# Varying a minibinder against a sensory transduction regulator

Our target was a sensory transduction regulator from Endozoicomonas, or possibly one domain of it: MHELLIPDVAQIEAWLRQAGYEFWMCDKCDGLHISALQQLDGILDSRLFIEPYGILFSTEMDLKLSSVMKLNAELGRFNASLPTMKLFMEIMDNGGALLVSSDALITTKGVTYDQFYDFLDMTVEAKKWLLNECHELQVIFQGETGPTAHQSEVTPSLH

And our starting binder, 86 residues long, was this: NSKKEERFEFLQAFSPDLILKVTRAFLKKGSRMTEEDVEVMFIVIEYFLRQYKDSPVLVDRLMDLIRKYSPEVYEVAQEILAKVRQ

The two are predicted to dock like this:
Amino acid sequence: MHELLIPDVAQIEAWLRQAGYEFWMCDKCDGLHISALQQLDGILDSRLFIEPYGILFSTEMDLKLSSVMKLNAELGRFNASLPTMKLFMEIMDNGGALLVSSDALITTKGVTYDQFYDFLDMTVEAKKWLLNECHELQVIFQGETGPTAHQSEVTPSLH
Amino acid sequence: NSKKEERFEFLQAFSPDLILKVTRAFLKKGSRMTEEDVEVMFIVIEYFLRQYKDSPVLVDRLMDLIRKYSPEVYEVAQEILAKVRQ
């Protein structure tokens, strides 16, 4: 916990297990998928990437294309509330849209487990807050799910 | 007037390239567009035509894009352009 390390993938995996964060890897992609975010409604992808400078925590939220203008109007407020996080939109060639939220931990001089944990936990909570704000604005794409999937919307939004 | 000022402030948040990307994304949805999607698409098209009516290059880019994907949307966009140029 006090030792400064430049973590490789194996060390990040060990630290995720120590923090109690479930993660997984897929054969066709880079990075470590973070289940605490990946499982949430409206999150398409949430991964830690190991980069030369450190760790990039990138999360993609599925947007209604019709809501891009409304969300753009809110980005200033979100940036004011999330000073360490980069937010941007991507318009996909397939007719979809994403809100990308990224934060990074610089590790070139080493970091401790406690620094990694603080980065991970605080960023997860910030991304949950952002997702809730986006749901309240009704900008999250609900998908073309079966009729029964929308019945579960009777559950109140999380605080 | 004050309506033009409000539209200019709004349009400063949207580049012409972003508007073209959003319009293309709507047109690619085609028959999968909801009523809300169609409404927003035409709002975006009208903003573009009002802002850039005096740029033949930008008007042609939007109109050619629309023509490529939907003759129905193209007819409406031509009516909007004519109205904007009055």
């Amino acid at each position: 916990m006090h030792e400064l390390l430049i973590p490789d993938v194996a060390q990040i995996e060990a630290w995720l297990r120590q923090a109690g964060y479930e993660f997984w890897m897929c054969d066709k992609c880079d990075g470590l998928h973070i289940s605490a975010l990946q499982q949430l409604d409206g999150i398409l992808d949430s991964r830690l990437f190991i980069e030369p400078y450190g760790i990039l925590f990138s999360t993609e939220m599925d947007l209604k294309l019709s809501s891009v203008m409304k969300l753009n109007a809110e980005l200033g407020r979100f940036n004011a509330s999330l000073p360490t996080m980069k937010l941007f939109m991507e318009i996909m060639d397939n007719g979809g849209a994403l809100l990308v939220s990224s934060d990074a931990l610089i590790t070139t001089k080493g970091v401790t487990y406690d620094q990694f944990y603080d980065f991970l936990d605080m960023t997860v909570e910030a991304k949950k807050w952002l997702l809730n704000e986006c749901h309240e604005l009704q900008v999250i794409f609900q998908g073309e799910t079966g009729p029964t999937a929308h019945q579960s919307e009777v559950t109140p939004s999380l605080h | 007037n004050s309506k033009k000022e409000e539209r200019f402030e709004f349009l400063q948040a949207f580049s012409p390239d972003l508007i073209l990307k959003v319009t293309r994304a709507f047109l690619k949805k085609g028959s999968r567009m909801t009523e809300e999607d169609v409404e927003v698409m035409f709002i975006v098209i009208e903003y573009f035509l009002r802002q850039y009516k005096d740029s033949p290059v930008l008007v042609d880019r939007l109109m050619d894009l629309i023509r490529k994907y939907s003759p129905e949307v193209y007819e409406v966009a031509q009516e909007i352009l004519a109205k904007v140029r009055q």

The site combined a helical stretch of the target, including L65, S66, M69 and N72, with a strand bearing I91 and a loop bearing D93. Nothing here was made or measured in a lab; the structures and binding effects were all predictions.

## 1. F26E

Basically, F26E pushed predicted binding sharply downward. The phenylalanine, on binder helix 2, had rested against target L65 and S66; with glutamate, the binder could not be placed reliably. A charge was probably a poor substitute for a ring covering a leucine.

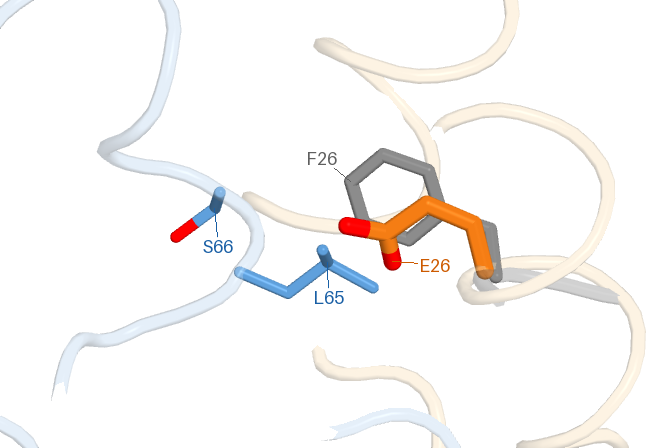
F26E laid onto the earlier pose, with the old side chain gray, the new one orange, and target L65 and S66 blue. Dashes in these pictures mark polar contacts in a single prediction; only those that persist from model to model count as bonds in the text.

## 2. A25Y

We scored the A25Y mutant; the computed verdict was strongly detrimental. The binder's small alanine had sat against target L65, and tyrosine left no trustworthy arrangement, presumably for lack of room. The start remained the running best.

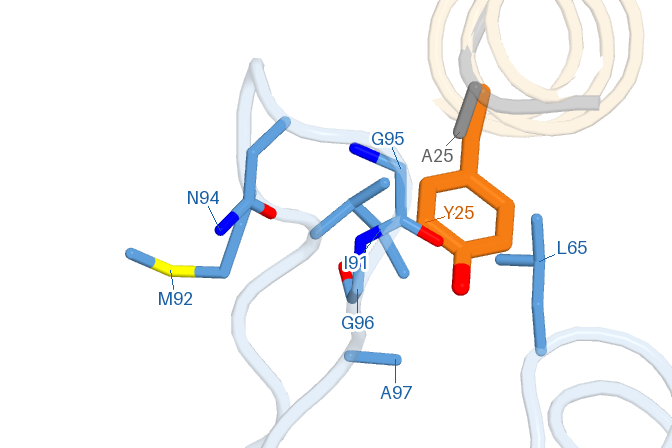
A25Y laid onto the earlier pose, among target residues including L65, I91 and G95.

## 3. F14W

So here's the deal with F14W: it was predicted to bind about the same. In a binder loop, phenylalanine had met target M69 and N72, and the larger tryptophan reached V68 too. Binder R7 picked up target M69, while binder E36 lost its hydrogen bond to target S66. Perhaps the changes cancelled out, and F14 stayed.

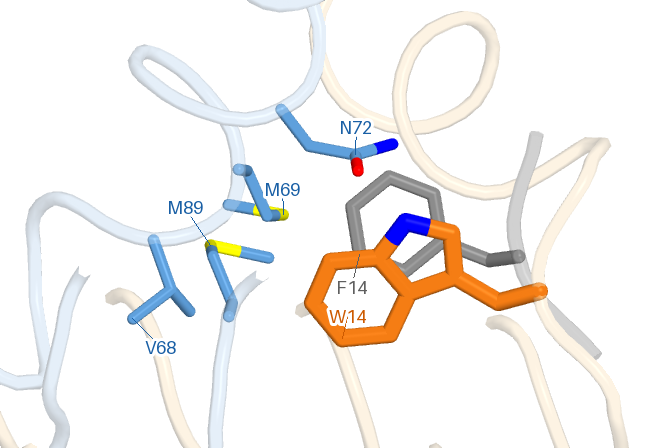
F14W beside target V68, M69, N72 and M89.

## 4. V22I

We tried V22I; binding rose steeply, per the model, giving a new running best. Both side chains, on binder helix 2, touched target I91, but the binder settled differently. Isoleucine's extra carbon may have improved the hydrophobic fit. Binder R7 and E36 changed just as they had with F14W, so they seemed unlikely to explain the gain.

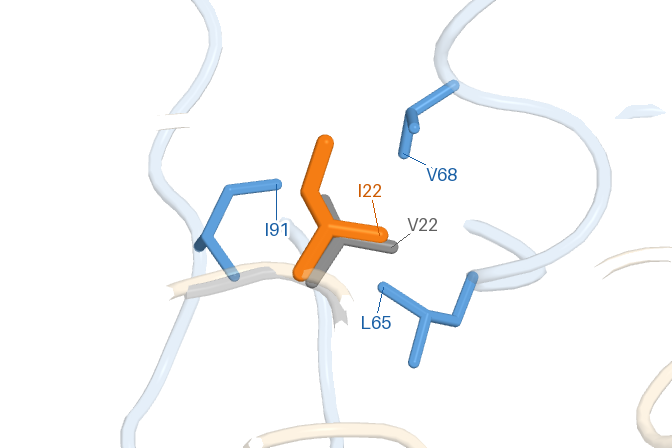
V22I near target L65, V68 and I91, with the old binder laid onto the new pose.

## 5. V38E

Basically, adding V38E moved predicted binding nowhere, and it was left behind. Valine on binder helix 3 had leaned on target P156, whereas glutamate found no lasting partner. That contact, near the end of the target chain, apparently counted for little.

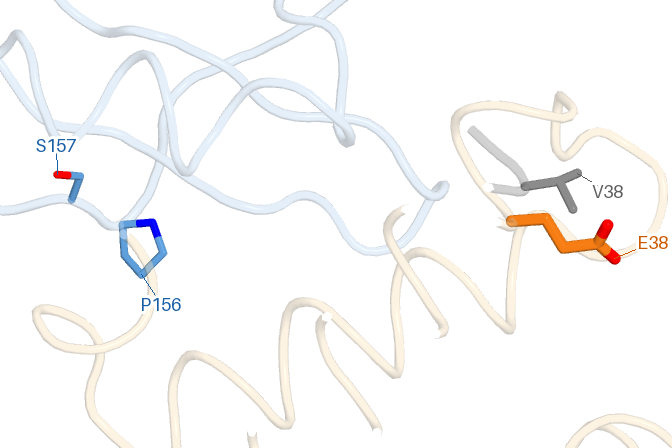
V38E with target P156 and S157.

## 6. L18M

We scored L18M; the predicted effect was inconsequential, so L18 stayed. Leucine and methionine alike only grazed target I91 from binder helix 2, suggesting a peripheral position. The binder moved and its R32 met target E153, to no evident benefit.

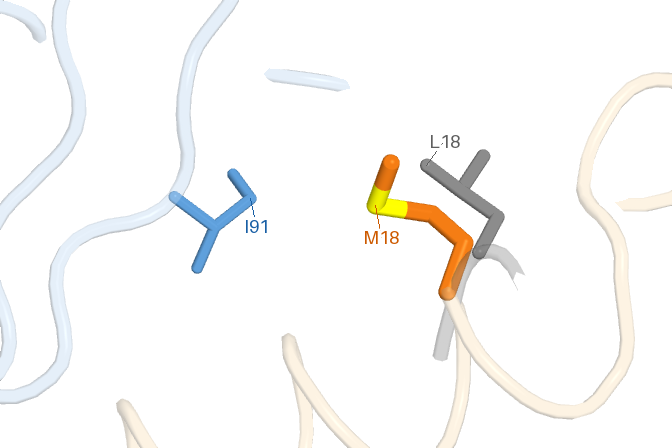
L18M next to target I91.

## 7. V44F

Here's the deal with V44F: it bound better in the model and joined V22I in the running best. Valine on binder helix 3 had reached only target M69, while phenylalanine spanned both V68 and M69. The ring plausibly covered more of that greasy patch.

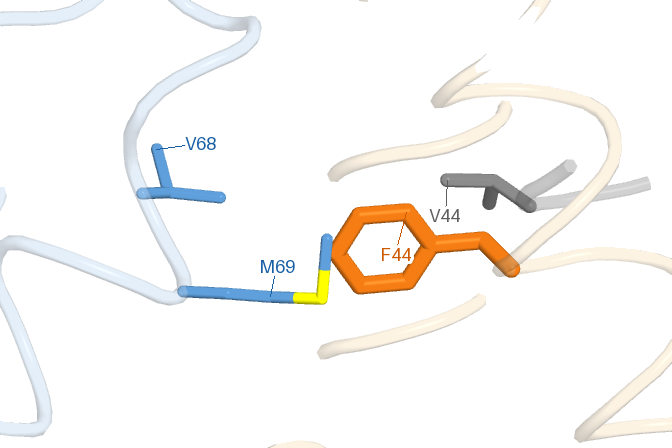
V44F facing target V68 and M69.

## 8. K28R

We tried K28R; modelled binding held steady, and lysine was retained. From binder helix 2, either side chain donated a hydrogen bond to the backbone of target D93. Arginine also lay against that residue as the binder adjusted, but seemed to do much the same job.

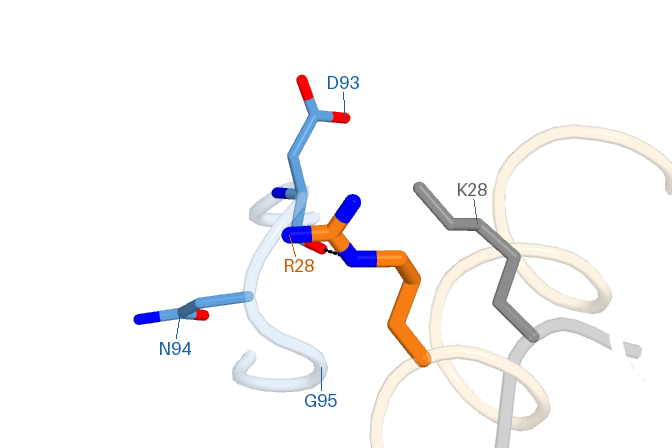
K28R alongside target D93, N94 and G95.

## 9. F14Y

Basically, F14Y drove predicted binding far downward and was discarded. In the running best, binder F14 nestled against target V68, M69 and N72. Tyrosine merely brushed target V68, N72 and M89, and the displaced binder lost the contact between its I22 and target V68. The added hydroxyl may have been costly to bury, since bulk alone had been tolerated earlier with tryptophan.

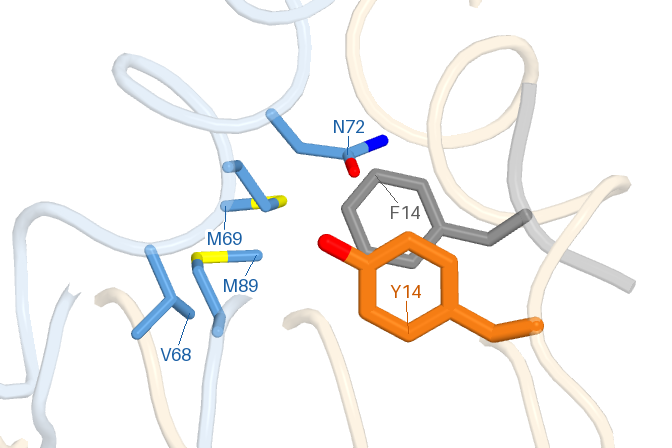
F14Y among target V68, M69, N72 and M89.

## 10. A25L

We scored A25L; the computed verdict was detrimental, so alanine stayed. It had touched target L65 and G95, and leucine kept only G95. As the binder repositioned, its K21 gained a hydrogen bond to the target's I91 backbone and a salt bridge to D93. But binder I22 traded target V68 and I91 for L65, and binder K28 lost its hydrogen bond. As with tyrosine here, crowding was the likely trouble.

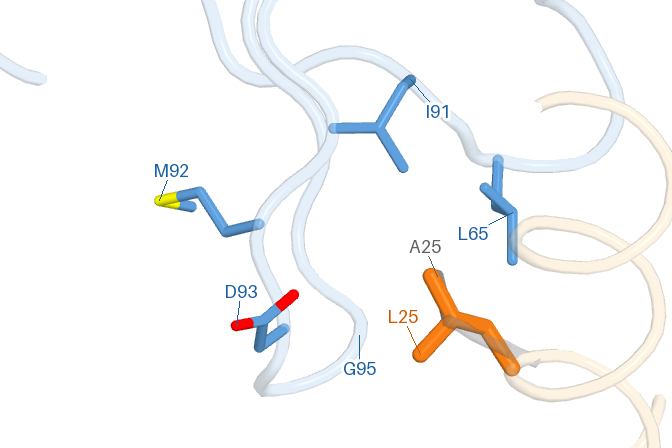
A25L with target L65, I91, M92, D93 and G95.

## 11. F26V/M33W

So here's the deal with F26V/M33W: it was predicted to bind far worse, and neither mutation was kept. Binder F26 had covered target L65 and S66, while M33, in a binder loop, had no regular partner. The mutant yielded no dependable complex. Losing the ring was the natural suspect, given F26E, but the two mutations were not separated.

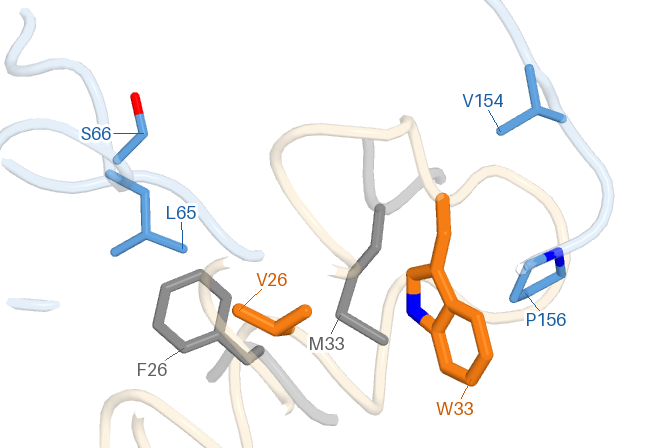
F26V/M33W with target L65, S66, V154 and P156.

## 12. F44Y

We tried F44Y; binding rose, per the model, and tyrosine entered the running best. It kept target M69 but gave up V68, as did binder I22. Those contacts did not explain the improvement. The hydroxyl may have been easier to leave in water here than at binder position 14.

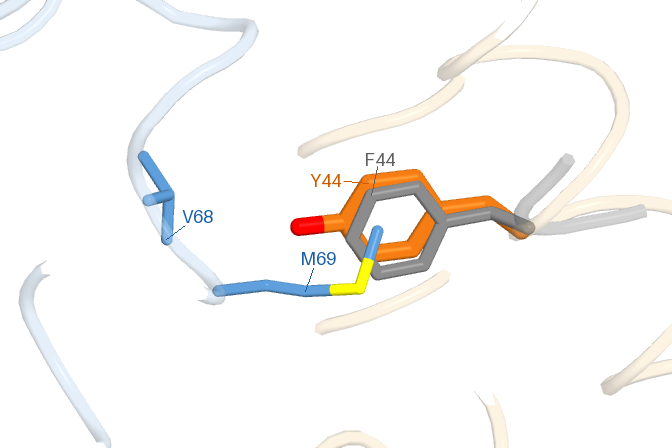
F44Y beside target V68 and M69.

## 13. F10L/E35Q

Basically, F10L/E35Q pushed predicted binding upward, and both mutations were carried forward. On binder helix 1, phenylalanine had contacted target M69 and A73, while leucine held just M69. Position 35, on binder helix 3, shed a negative charge but had no persistent contact before or after. The contacts offered no clear reason, and neither mutation could be credited alone.

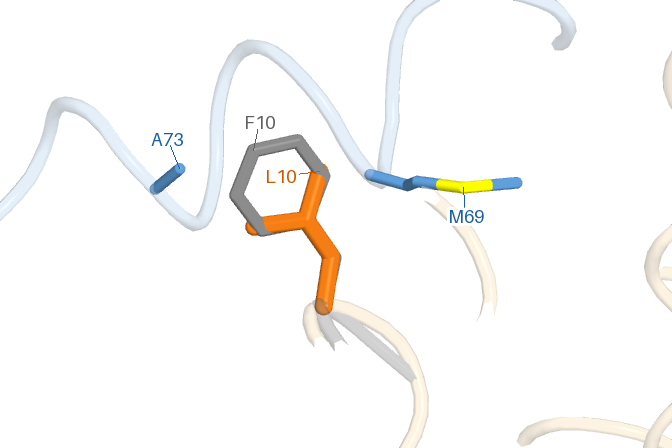
F10L near target M69 and A73, with the old binder laid onto the new pose.

## 14. F14V

We scored F14V; the prediction came back detrimental, and F14 remained. Of the ring's target partners, V68, M69 and N72, valine retained only M69. Binder R7 swapped target M69 for a hydrogen bond to the S66 backbone, binder L10 and L18 reached target K70 and M69 respectively, and binder K28 lost its bond to target D93. Valine was probably too small, and the new contacts apparently could not compensate.

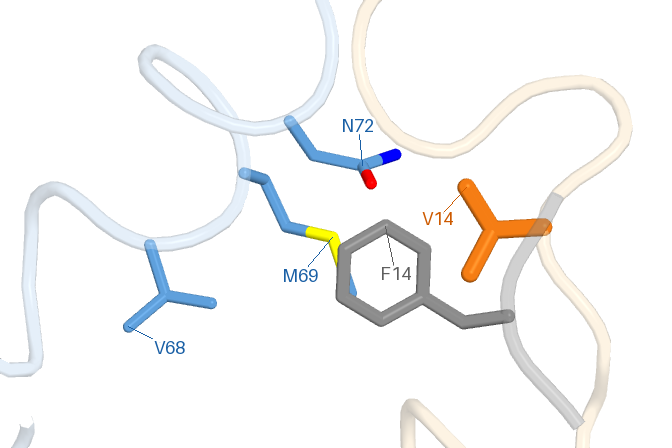
F14V facing target V68, M69 and N72.

## 15. K21M/F26D

Here's the deal with K21M/F26D: its computed binding was far worse, and the pair was dropped. On binder helix 2, K21 had lain along target I91, and F26 against target L65 and S66. Afterward, no convincing placement emerged. Aspartate beside a hydrophobic surface would fit the lesson of F26E, although K21M could have contributed.

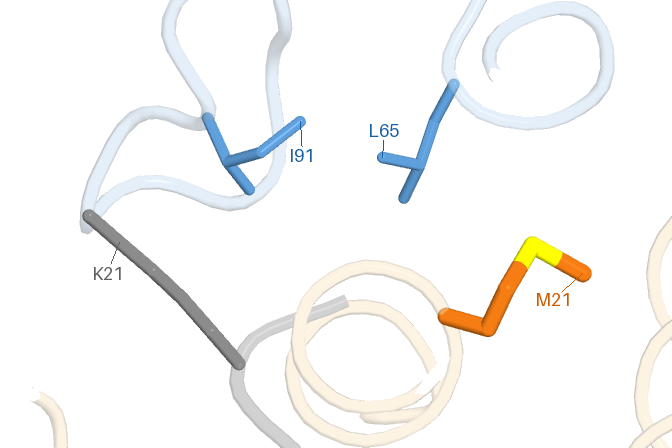
K21M laid onto the earlier pose, near target L65 and I91.

## 16. L10K/E72L

We tried L10K/E72L; predicted binding held steady, leaving the running best unchanged. Lysine kept leucine's contact with target M69 and added A73, perhaps using the hydrocarbon part of its side chain. Position 72, on binder helix 5, did not engage the target consistently in either form.

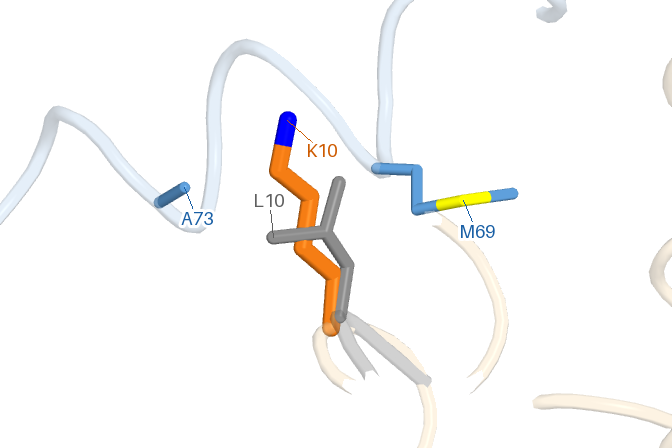
L10K with target M69 and A73.

## What this target wanted from a binder

The best design overall carried F10L/V22I/E35Q/V44Y and was predicted to bind far better than the start: NSKKEERFELLQAFSPDLILKITRAFLKKGSRMTQEDVEVMFIYIEYFLRQYKDSPVLVDRLMDLIRKYSPEVYEVAQEILAKVRQ

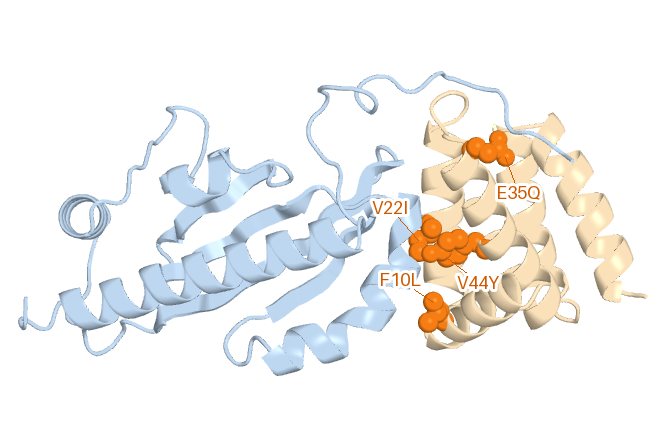
The whole final complex, with the target pale blue, the binder pale orange, and side chains that differ from the start as orange spheres.

So, what should you take home? The predictions favored well-fitted hydrophobic cover over two neighboring patches. Around target L65 and I91, they preferred isoleucine to valine at binder position 22, a small alanine at 25, and phenylalanine at 26. Around target V68, M69 and N72, they favored phenylalanine at binder position 14, with tryptophan comparable when tried, and an aromatic ring at 44, best of all tyrosine.

Toward the edges, the predictions were more forgiving. Lysine or arginine at binder position 28 could hydrogen bond to the target's D93 backbone, and the mutations at binder positions 18 and 38 made little difference. Binder L10 and Q35 were favored as a pair, their separate effects unknown.

What to avoid, by these predictions, was bulk at binder position 25, a tyrosine or a small valine at 14, and giving up the ring at 26, particularly for an acid. Extra contacts alone did not reliably improve modelled binding; what seemed to matter was whether each side chain's size and polarity suited its spot.